Student: The binder covers a surface made mostly of β-strands, with a few loop residues, on the UPF0311 protein KBF63_14010 from Burkholderiales.

The target sequence is MPSTLSTPALEWIADLTVTVAAPIEAGMVSGLNSRGRRRIIPITGGNLAGPQLQGRVLHAGADFQIVVSDTCADLDARYMIALDGPQHAGEHLFVHNRALRRGSAQDTARLMRGEPVDPQAIYFRCVPTFEVSSESLRWMTENVFIGTGARFTDRVEMRFFRVC

The starting design, a 64-residue minibinder, is SEREERHRRRFSAIVAEVLERLGPNSPEAADKVSQMMRLYYEARAAGLSDEAVDALLDELDRSS

In silico complex, binder last:
Amino acid sequence: MPSTLSTPALEWIADLTVTVAAPIEAGMVSGLNSRGRRRIIPITGGNLAGPQLQGRVLHAGADFQIVVSDTCADLDARYMIALDGPQHAGEHLFVHNRALRRGSAQDTARLMRGEPVDPQAIYFRCVPTFEVSSESLRWMTENVFIGTGARFTDRVEMRFFRVC
Amino acid sequence: SEREERHRRRFSAIVAEVLERLGPNSPEAADKVSQMMRLYYEARAAGLSDEAVDALLDELDRSS
Repeated sequence: MPSTLSTPALEWIADLTVTVAAPIEAGMVSGLNSRGRRRIIPITGGNLAGPQLQGRVLHAGADFQIVVSDTCADLDARYMIALDGPQHAGEHLFVHNRALRRGSAQDTARLMRGEPVDPQAIYFRCVPTFEVSSESLRWMTENVFIGTGARFTDRVEMRFFRVC
Repeated sequence: SEREERHRRRFSAIVAEVLERLGPNSPEAADKVSQMMRLYYEARAAGLSDEAVDALLDELDRSS
């Protein structure tokens, strides 16, 4: 008998590069649902590129990051993309991207200082959600998405997949 | 700047043309887009002119 549950397939939907400025450090914080070292990583631009999606990242978002241990950060990025490909010119995509990033304490410290780290040494996975400005993009609100990421000194590179 | 945005749009159009040629569902499409995106941002960070970036992208497209 086949199982009613199966391993889902993944469909590539786009790659995204987000350029960033120097972190704003707030030190140790605590709240009702959070504790750790608060950092805000300003977003300065970037590009979304995929089969159906092309656009620029607006200079108006940030990653509201909490470093929860010497090996692990909880990322919470919010930003807007102005779509400009032939299918969606003039439309907007709002991205809310939660992520977990973990690595060795040494590699994590290097990342936090803006020093190069081999992206393959870092576990970086995200779960983006989207708001869309057109019916033709409604599928982006009716699916679950995941992604992989890599942090560089001046940018974050990401690949997004639909969970089929 | 306006110049940078015009160049980004040209880059985006080049990527779209490459995706159309490769087929959006091909295994090679995502990897090519990733290579082009990385090249674009690395070359800009290194201060290369728009024309030099375009030449590198053209070479990358031809080499695969």

How do they meet?

Tutor: Every structure and outcome here is computed, and none is measured. Binder helix 1 runs past the target's Arg56, Asn47 and Trp12, while helix 2 crosses the strands from Trp12 and Arg159 to Glu157 and Arg155.

Student: Where does a binder with Pro24→Glu and Tyr41→Asp stand against the start, our first baseline?

Tutor: Far behind in predicted binding, and in a different pose. Pro24, in a loop, rested on the target's Pro51, whereas Glu24 nears the like-charged Glu11. Tyr41 covered the target's Thr17, Thr19, Gly46, Asn47 and Arg155 and hydrogen-bonded to the Asn47 backbone; Asp41 instead pairs with Arg159. Losing the ring looks costly, but either edit could contribute.

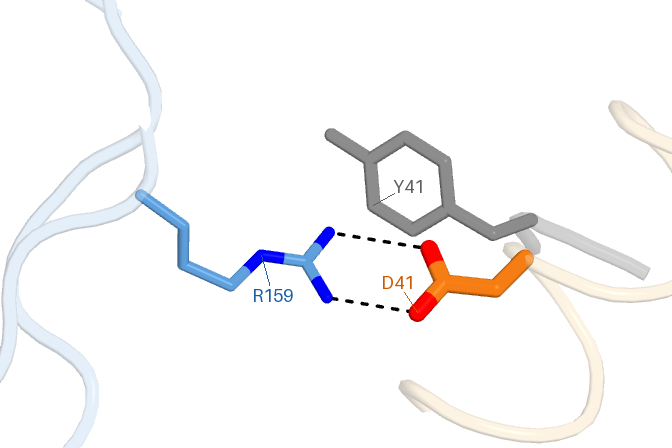
Tyr41→Asp near the target's Arg159, with the old binder laid onto the new pose; the old side chain is gray, the new orange and the target blue. Throughout, dashed lines are the polar contacts of just the one model drawn; the text follows the consensus of the predictions, so the two can differ.

Student: Would Glu42→Asp strengthen the grip?

Tutor: Yes, it is predicted to, and this becomes the baseline. Both acids on helix 2 form a salt bridge with the target's Arg155, and the binder's Arg8 gains a hydrogen bond to the target's Gly55 backbone. The shorter side chain may hold the bridge with less freedom to lose.

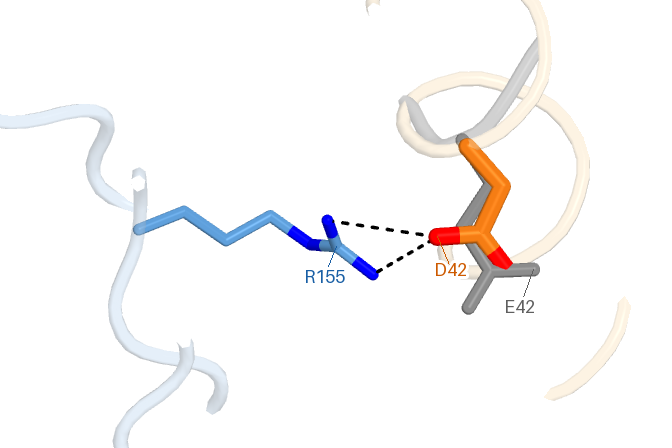
Glu42→Asp beside the target's Arg155.

Student: Is Ala30→Met with Arg38→Lys bad news?

Tutor: Yes, very bad in the prediction, which finds no reliable pose. On helix 2, Ala30 sat against the target's Trp12, its backbone hydrogen-bonded to Arg159, and Arg38 bridged to Glu157. Methionine may be too bulky, or lysine a poorer partner for that acid.

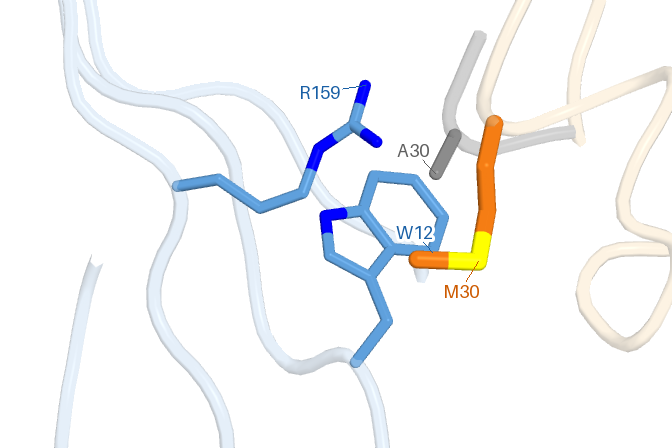
Ala30→Met near the target's Trp12 and Arg159, with the variant laid onto the earlier pose.

Student: Would I regret ordering Asp31→Glu?

Tutor: Probably, as computed binding gets worse. This helix 2 position keeps its salt bridge to the target's Arg159, and the binder's Ser12 even gains a hydrogen bond to Asn47. The contacts don't explain the decline.

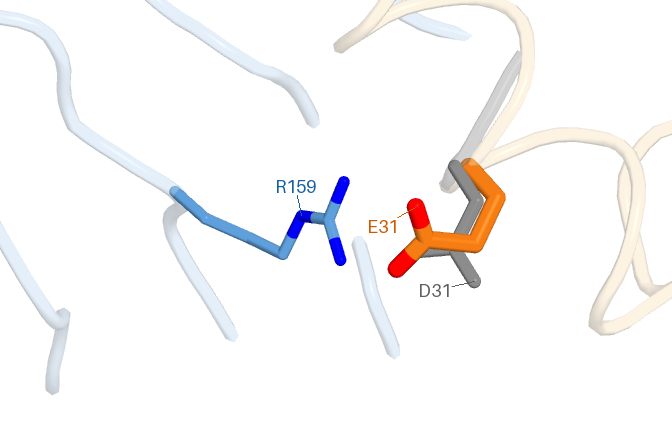
Asp31→Glu beside the target's Arg159.

Student: Where does Glu20→Arg stand?

Tutor: Level with the baseline in the prediction, so Glu20 stays. Neither side chain at this helix 1 position makes lasting contact with the target, which likely explains why reversing the charge matters little.

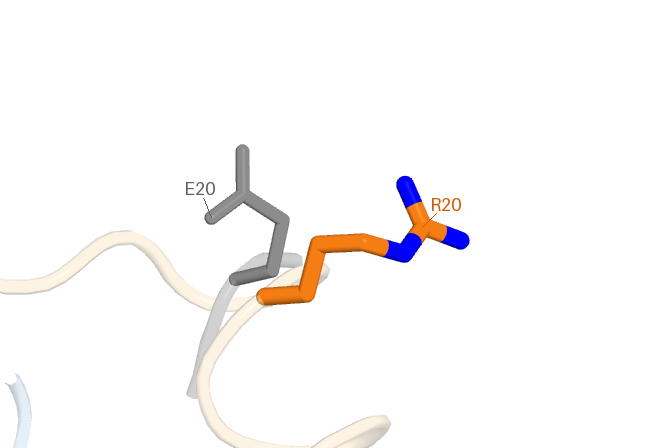
Glu20→Arg, with no target residue close enough to draw.

Student: Would Asn25→Gly tighten binding?

Tutor: No, the modelled grip weakens. Asn25, in the loop, had no stable contact, and glycine only grazes the target's Pro51. Those contacts offer no clear reason.

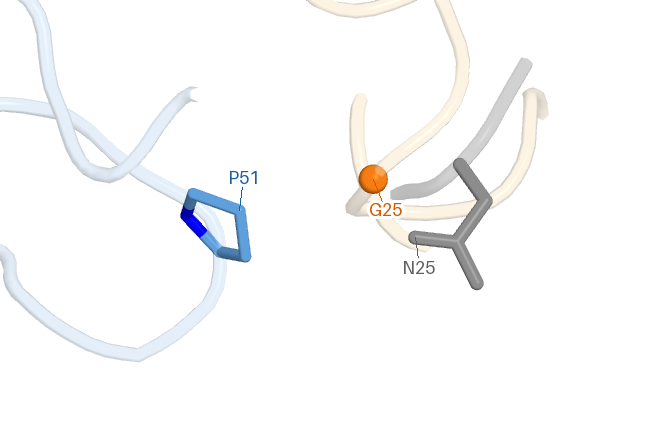
Asn25→Gly near the target's Pro51.

Student: Do Arg8→Gln and Asp31→Arg spell trouble?

Tutor: Yes, predicted binding is far worse, with no dependable pose. Arg8, on helix 1, hydrogen-bonded to the target's Asn47 and Gly55, lay against Arg56 and bridged to Asp84. Neutral glutamine cannot make that salt bridge, while Arg31 puts a positive charge where an acid met the target's Arg159. Either could do harm.

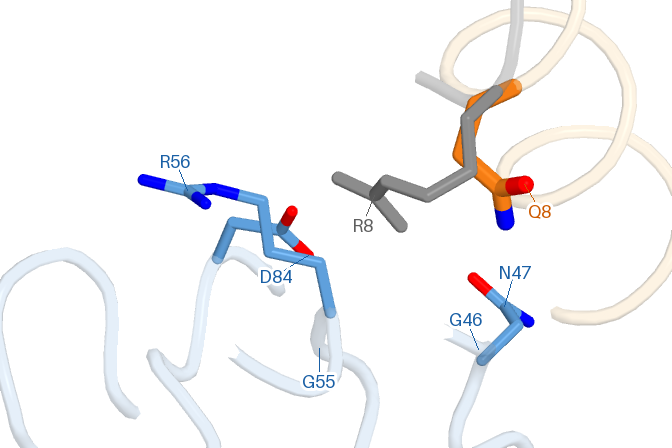
Arg8→Gln among the target's Gly46, Asn47, Gly55, Arg56 and Asp84, with the variant laid onto the earlier pose.

Student: Would I regret ordering Leu19→Ile with Asn25→Gly?

Tutor: No, predicted binding improves, and both edits join Asp42 in the baseline. Ile19, on helix 1, keeps leucine's contacts with the target's Trp12 and Gly50 and adds Pro51, while Gly25 brushes Trp12 and Pro51. The binder's Ala16 now meets Gln54 and Tyr41 gains a hydrogen bond to Asn47, though Asp31 loses its bridge and Arg8 its bond to Gly55. Since Gly25 alone did worse, I infer that isoleucine's branched shape suits this nonpolar patch, perhaps with help from the altered loop.

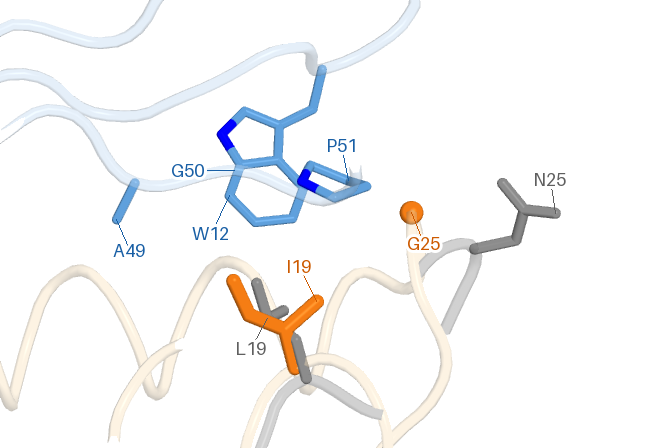
Leu19→Ile and Asn25→Gly by the target's Trp12, Ala49, Gly50 and Pro51.

Student: How does Arg8→His with Met37→Asn compare?

Tutor: It falls far behind in the prediction. His8 holds none of arginine's contacts with the target's Asn47, Arg56 and Asp84. Met37, on helix 2, lay across the target's Leu16, Thr17 and Asn47, whereas the shorter, polar Asn37 only skims the strands. Both sites seem to lose reach.

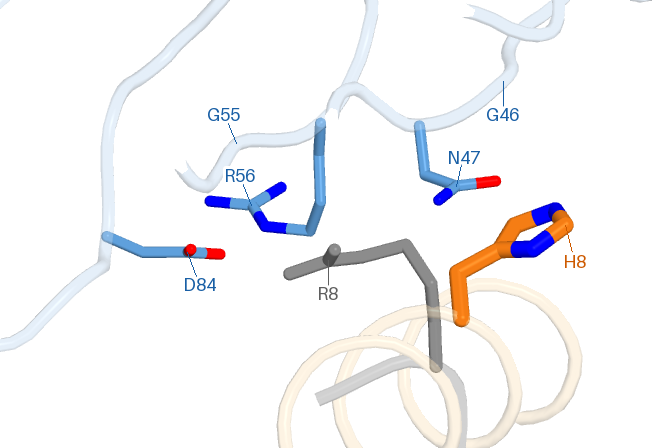
Arg8→His near the target's Gly46, Asn47, Gly55, Arg56 and Asp84.

Student: Would Asp31→Glu strengthen this baseline?

Tutor: No, computed binding stays roughly where it was, and Asp31 remains. Both acids now only graze the target's Arg159. With the bridge already gone, length may matter less than before.

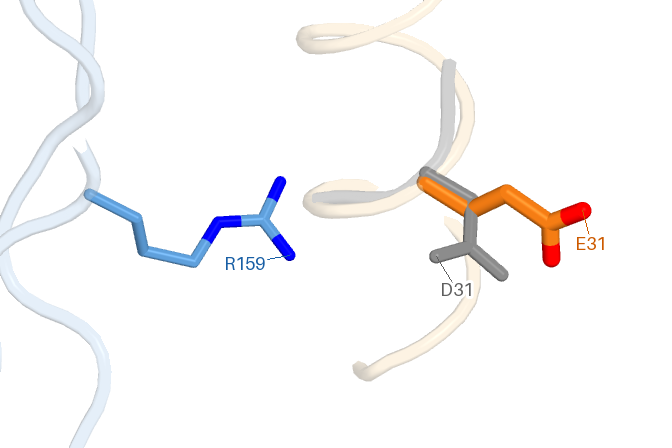
Asp31→Glu near the target's Arg159.

Student: Is Val15→Ala with Arg38→Glu bad news?

Tutor: Yes, the prediction is far worse and yields no trustworthy pose. Val15, on helix 1, only brushed the target's Ala49, but Arg38 lay against Phe152 and bridged to Glu157. Glu38 would set acid against acid. That is my main suspect, though shrinking Val15 could also matter.

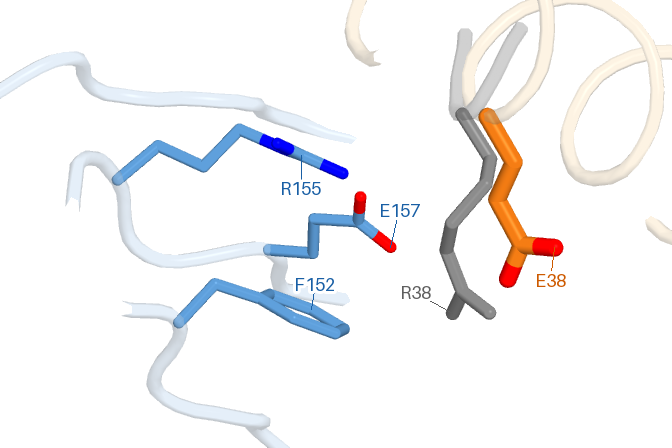
Arg38→Glu by the target's Phe152, Arg155 and Glu157, with the variant laid onto the earlier pose.

Student: Would I regret ordering Ser26→Thr with Asp31→Glu?

Tutor: Not really; predicted binding is about unchanged, and the baseline stands. Loop position 26 lightly touches the target's Trp12 before and after, as position 31 does Arg159. Such conservative edits at marginal contacts plausibly change little.

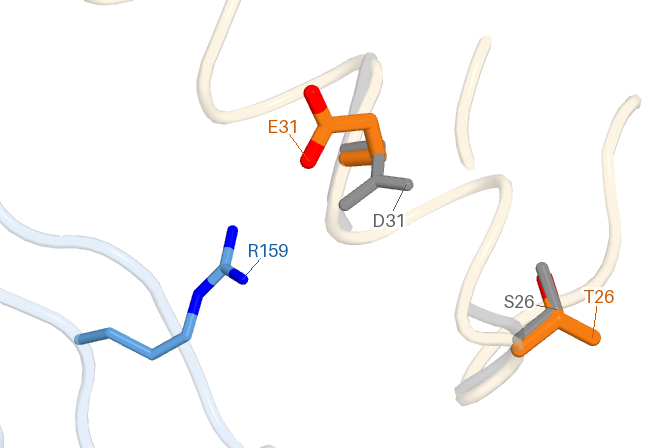
Ser26→Thr and Asp31→Glu, with the target's Arg159.

Student: Where does Glu5→Asp with Ile19→Leu land?

Tutor: Far behind, by prediction. Glu5, on helix 1, bridged to the target's Arg56, which aspartate seems too short to reach. Leu19 gives up the target's Pro51, and Ala16 loses Gln54. Asp31 regains its bridge to Arg159, but that doesn't rescue the pair.

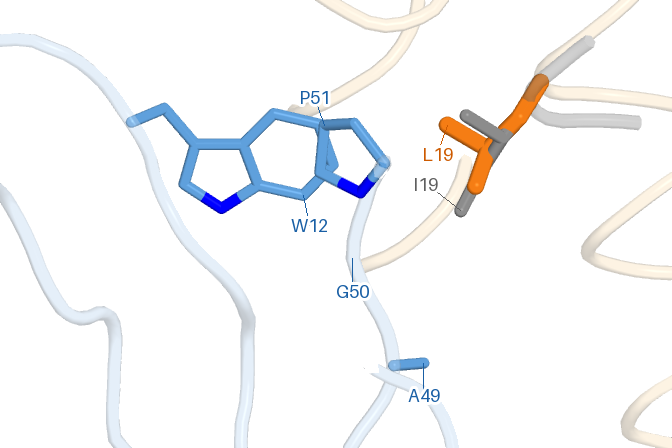
Ile19→Leu by the target's Trp12, Ala49, Gly50 and Pro51.

Student: Would Arg8→Lys with Ser12→Pro improve the hold?

Tutor: No, the modelled hold is much weaker. Lys8 keeps the charge but loses the target's Asp84 and only skims Asn47 and Arg56. Ser12 lightly touched Asn47, Gln54 and Asp84, and proline retains just Asn47. The binder's Glu5 and Phe11 lose contacts too. Proline may distort helix 1, so lysine can't be blamed alone.

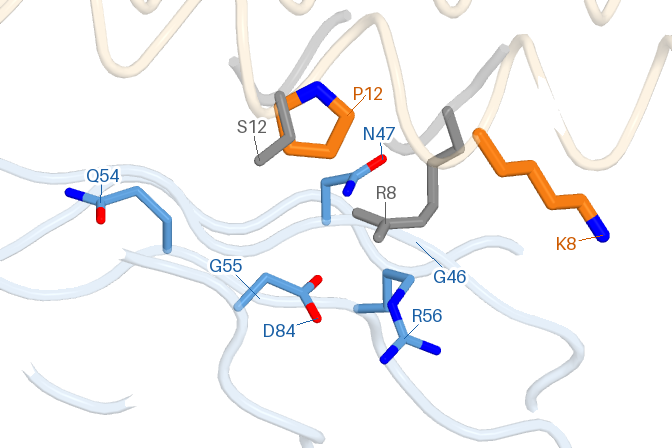
Arg8→Lys and Ser12→Pro near the target's Gly46, Asn47, Gln54, Gly55, Arg56 and Asp84.

Student: Is Asp31→Gly bad news?

Tutor: Yes, expected binding drops. Contact with the target's Arg159 stays faint, and the binder's Tyr41 loses a hydrogen bond to Asn47. Glycine may loosen helix 2 or remove a distant attraction that either acid supplies.

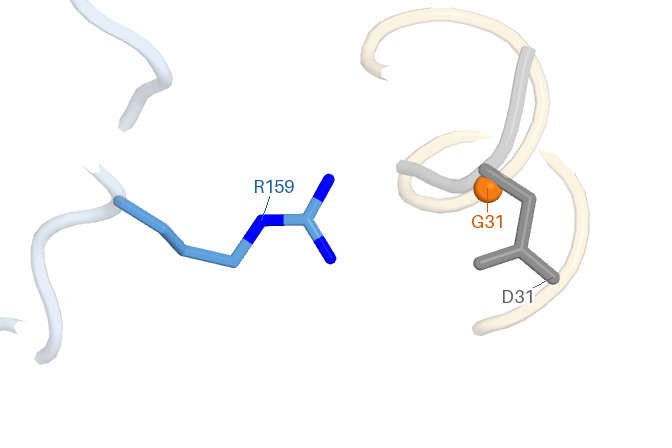
Asp31→Gly near the target's Arg159.

Student: Would I regret ordering Ala30→Tyr?

Tutor: Probably; predicted binding is far worse, without a credible pose. Alanine fits against the target's Trp12 with its backbone bonded to Arg159, and that close approach likely leaves no room for a ring.

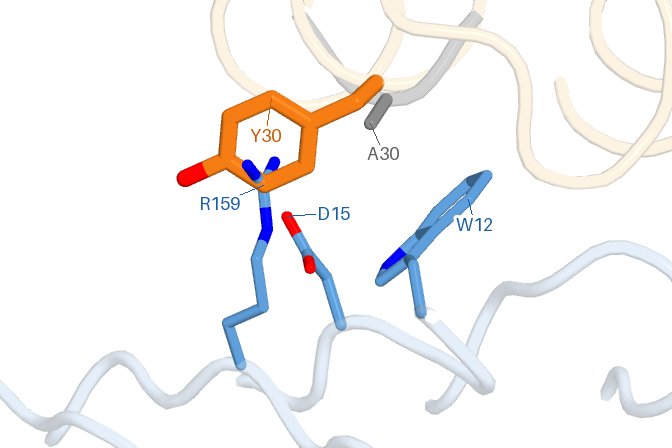
Ala30→Tyr by the target's Trp12, Asp15 and Arg159, with the variant laid onto the earlier pose.

Student: Where does Ala30→Asp stand?

Tutor: Far behind in the prediction, again with no reliable pose. Although the target's Arg159 is near, aspartate would press a charge against Trp12. Like methionine and tyrosine, it is also larger than alanine, suggesting that space is tight.

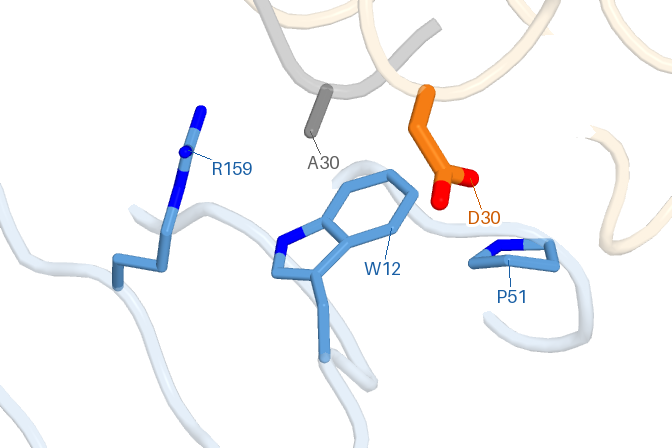
Ala30→Asp near the target's Trp12, Pro51 and Arg159.

Student: Would Phe11→Tyr strengthen the grip?

Tutor: No, computed binding stays about the same, so Phe11 stays. Either ring on helix 1 rests against the target's Asn47, and the hydroxyl adds no evident bond. Elsewhere, the binder's Met37 trades Leu16 and Thr17 for Asp15 and Glu157.

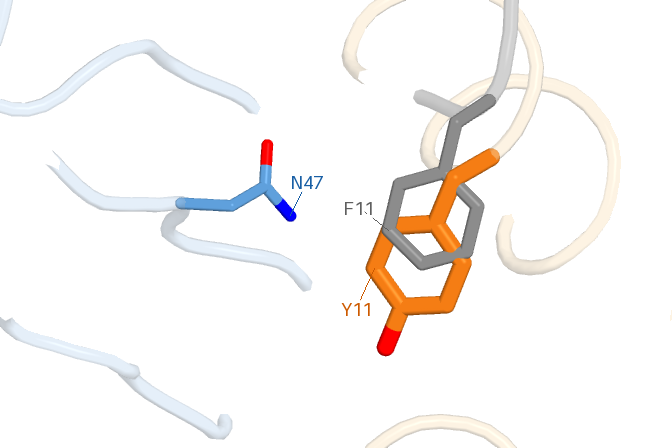
Phe11→Tyr beside the target's Asn47.

Student: Which design is best overall?

Tutor: The one carrying Leu19→Ile, Asn25→Gly and Glu42→Asp. It is predicted to bind far better than the start, with a confidently modelled interface.

Its sequence is SEREERHRRRFSAIVAEVIERLGPGSPEAADKVSQMMRLYYDARAAGLSDEAVDALLDELDRSS

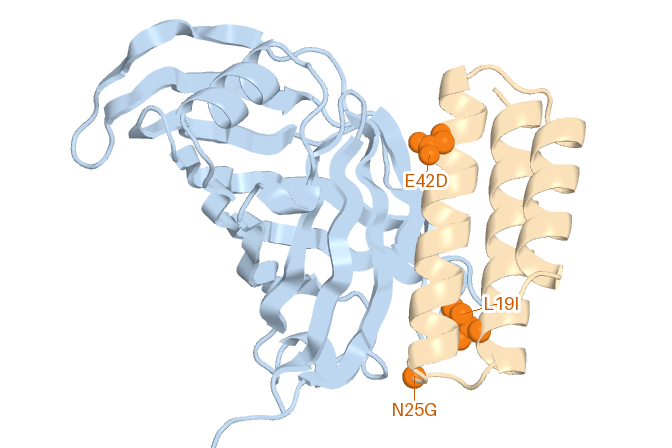
The final complex, with the target pale blue, the binder pale orange and the side chains that differ from the start as orange spheres.

Student: What does this target want from a binder?

Tutor: The predictions favor a nonpolar centre flanked by well-placed charges. Around the target's Trp12, they favor a small Ala30, Val33, and Ile19 together with Gly25. Across Thr17 and Asn47 they keep the long Met37 and aromatic Tyr41, and accept either phenylalanine or tyrosine at binder position 11.

At the flanks, the binder's Glu5 pairs with the target's Arg56, Arg8 with Asp84, Arg38 with Glu157 and Asp42 with Arg155. Shortening the acid is favored at 42, but apparently not at 5. Positions 5, 8, 37, 38 and 41 were only changed alongside others, so their individual weight is inferred.

The predictions argue against bulk or charge at 30, glycine at 31, and Gly25 without Ile19. They also suggest avoiding proline within helix 1 and replacements for Arg8 or Arg38, even lysine.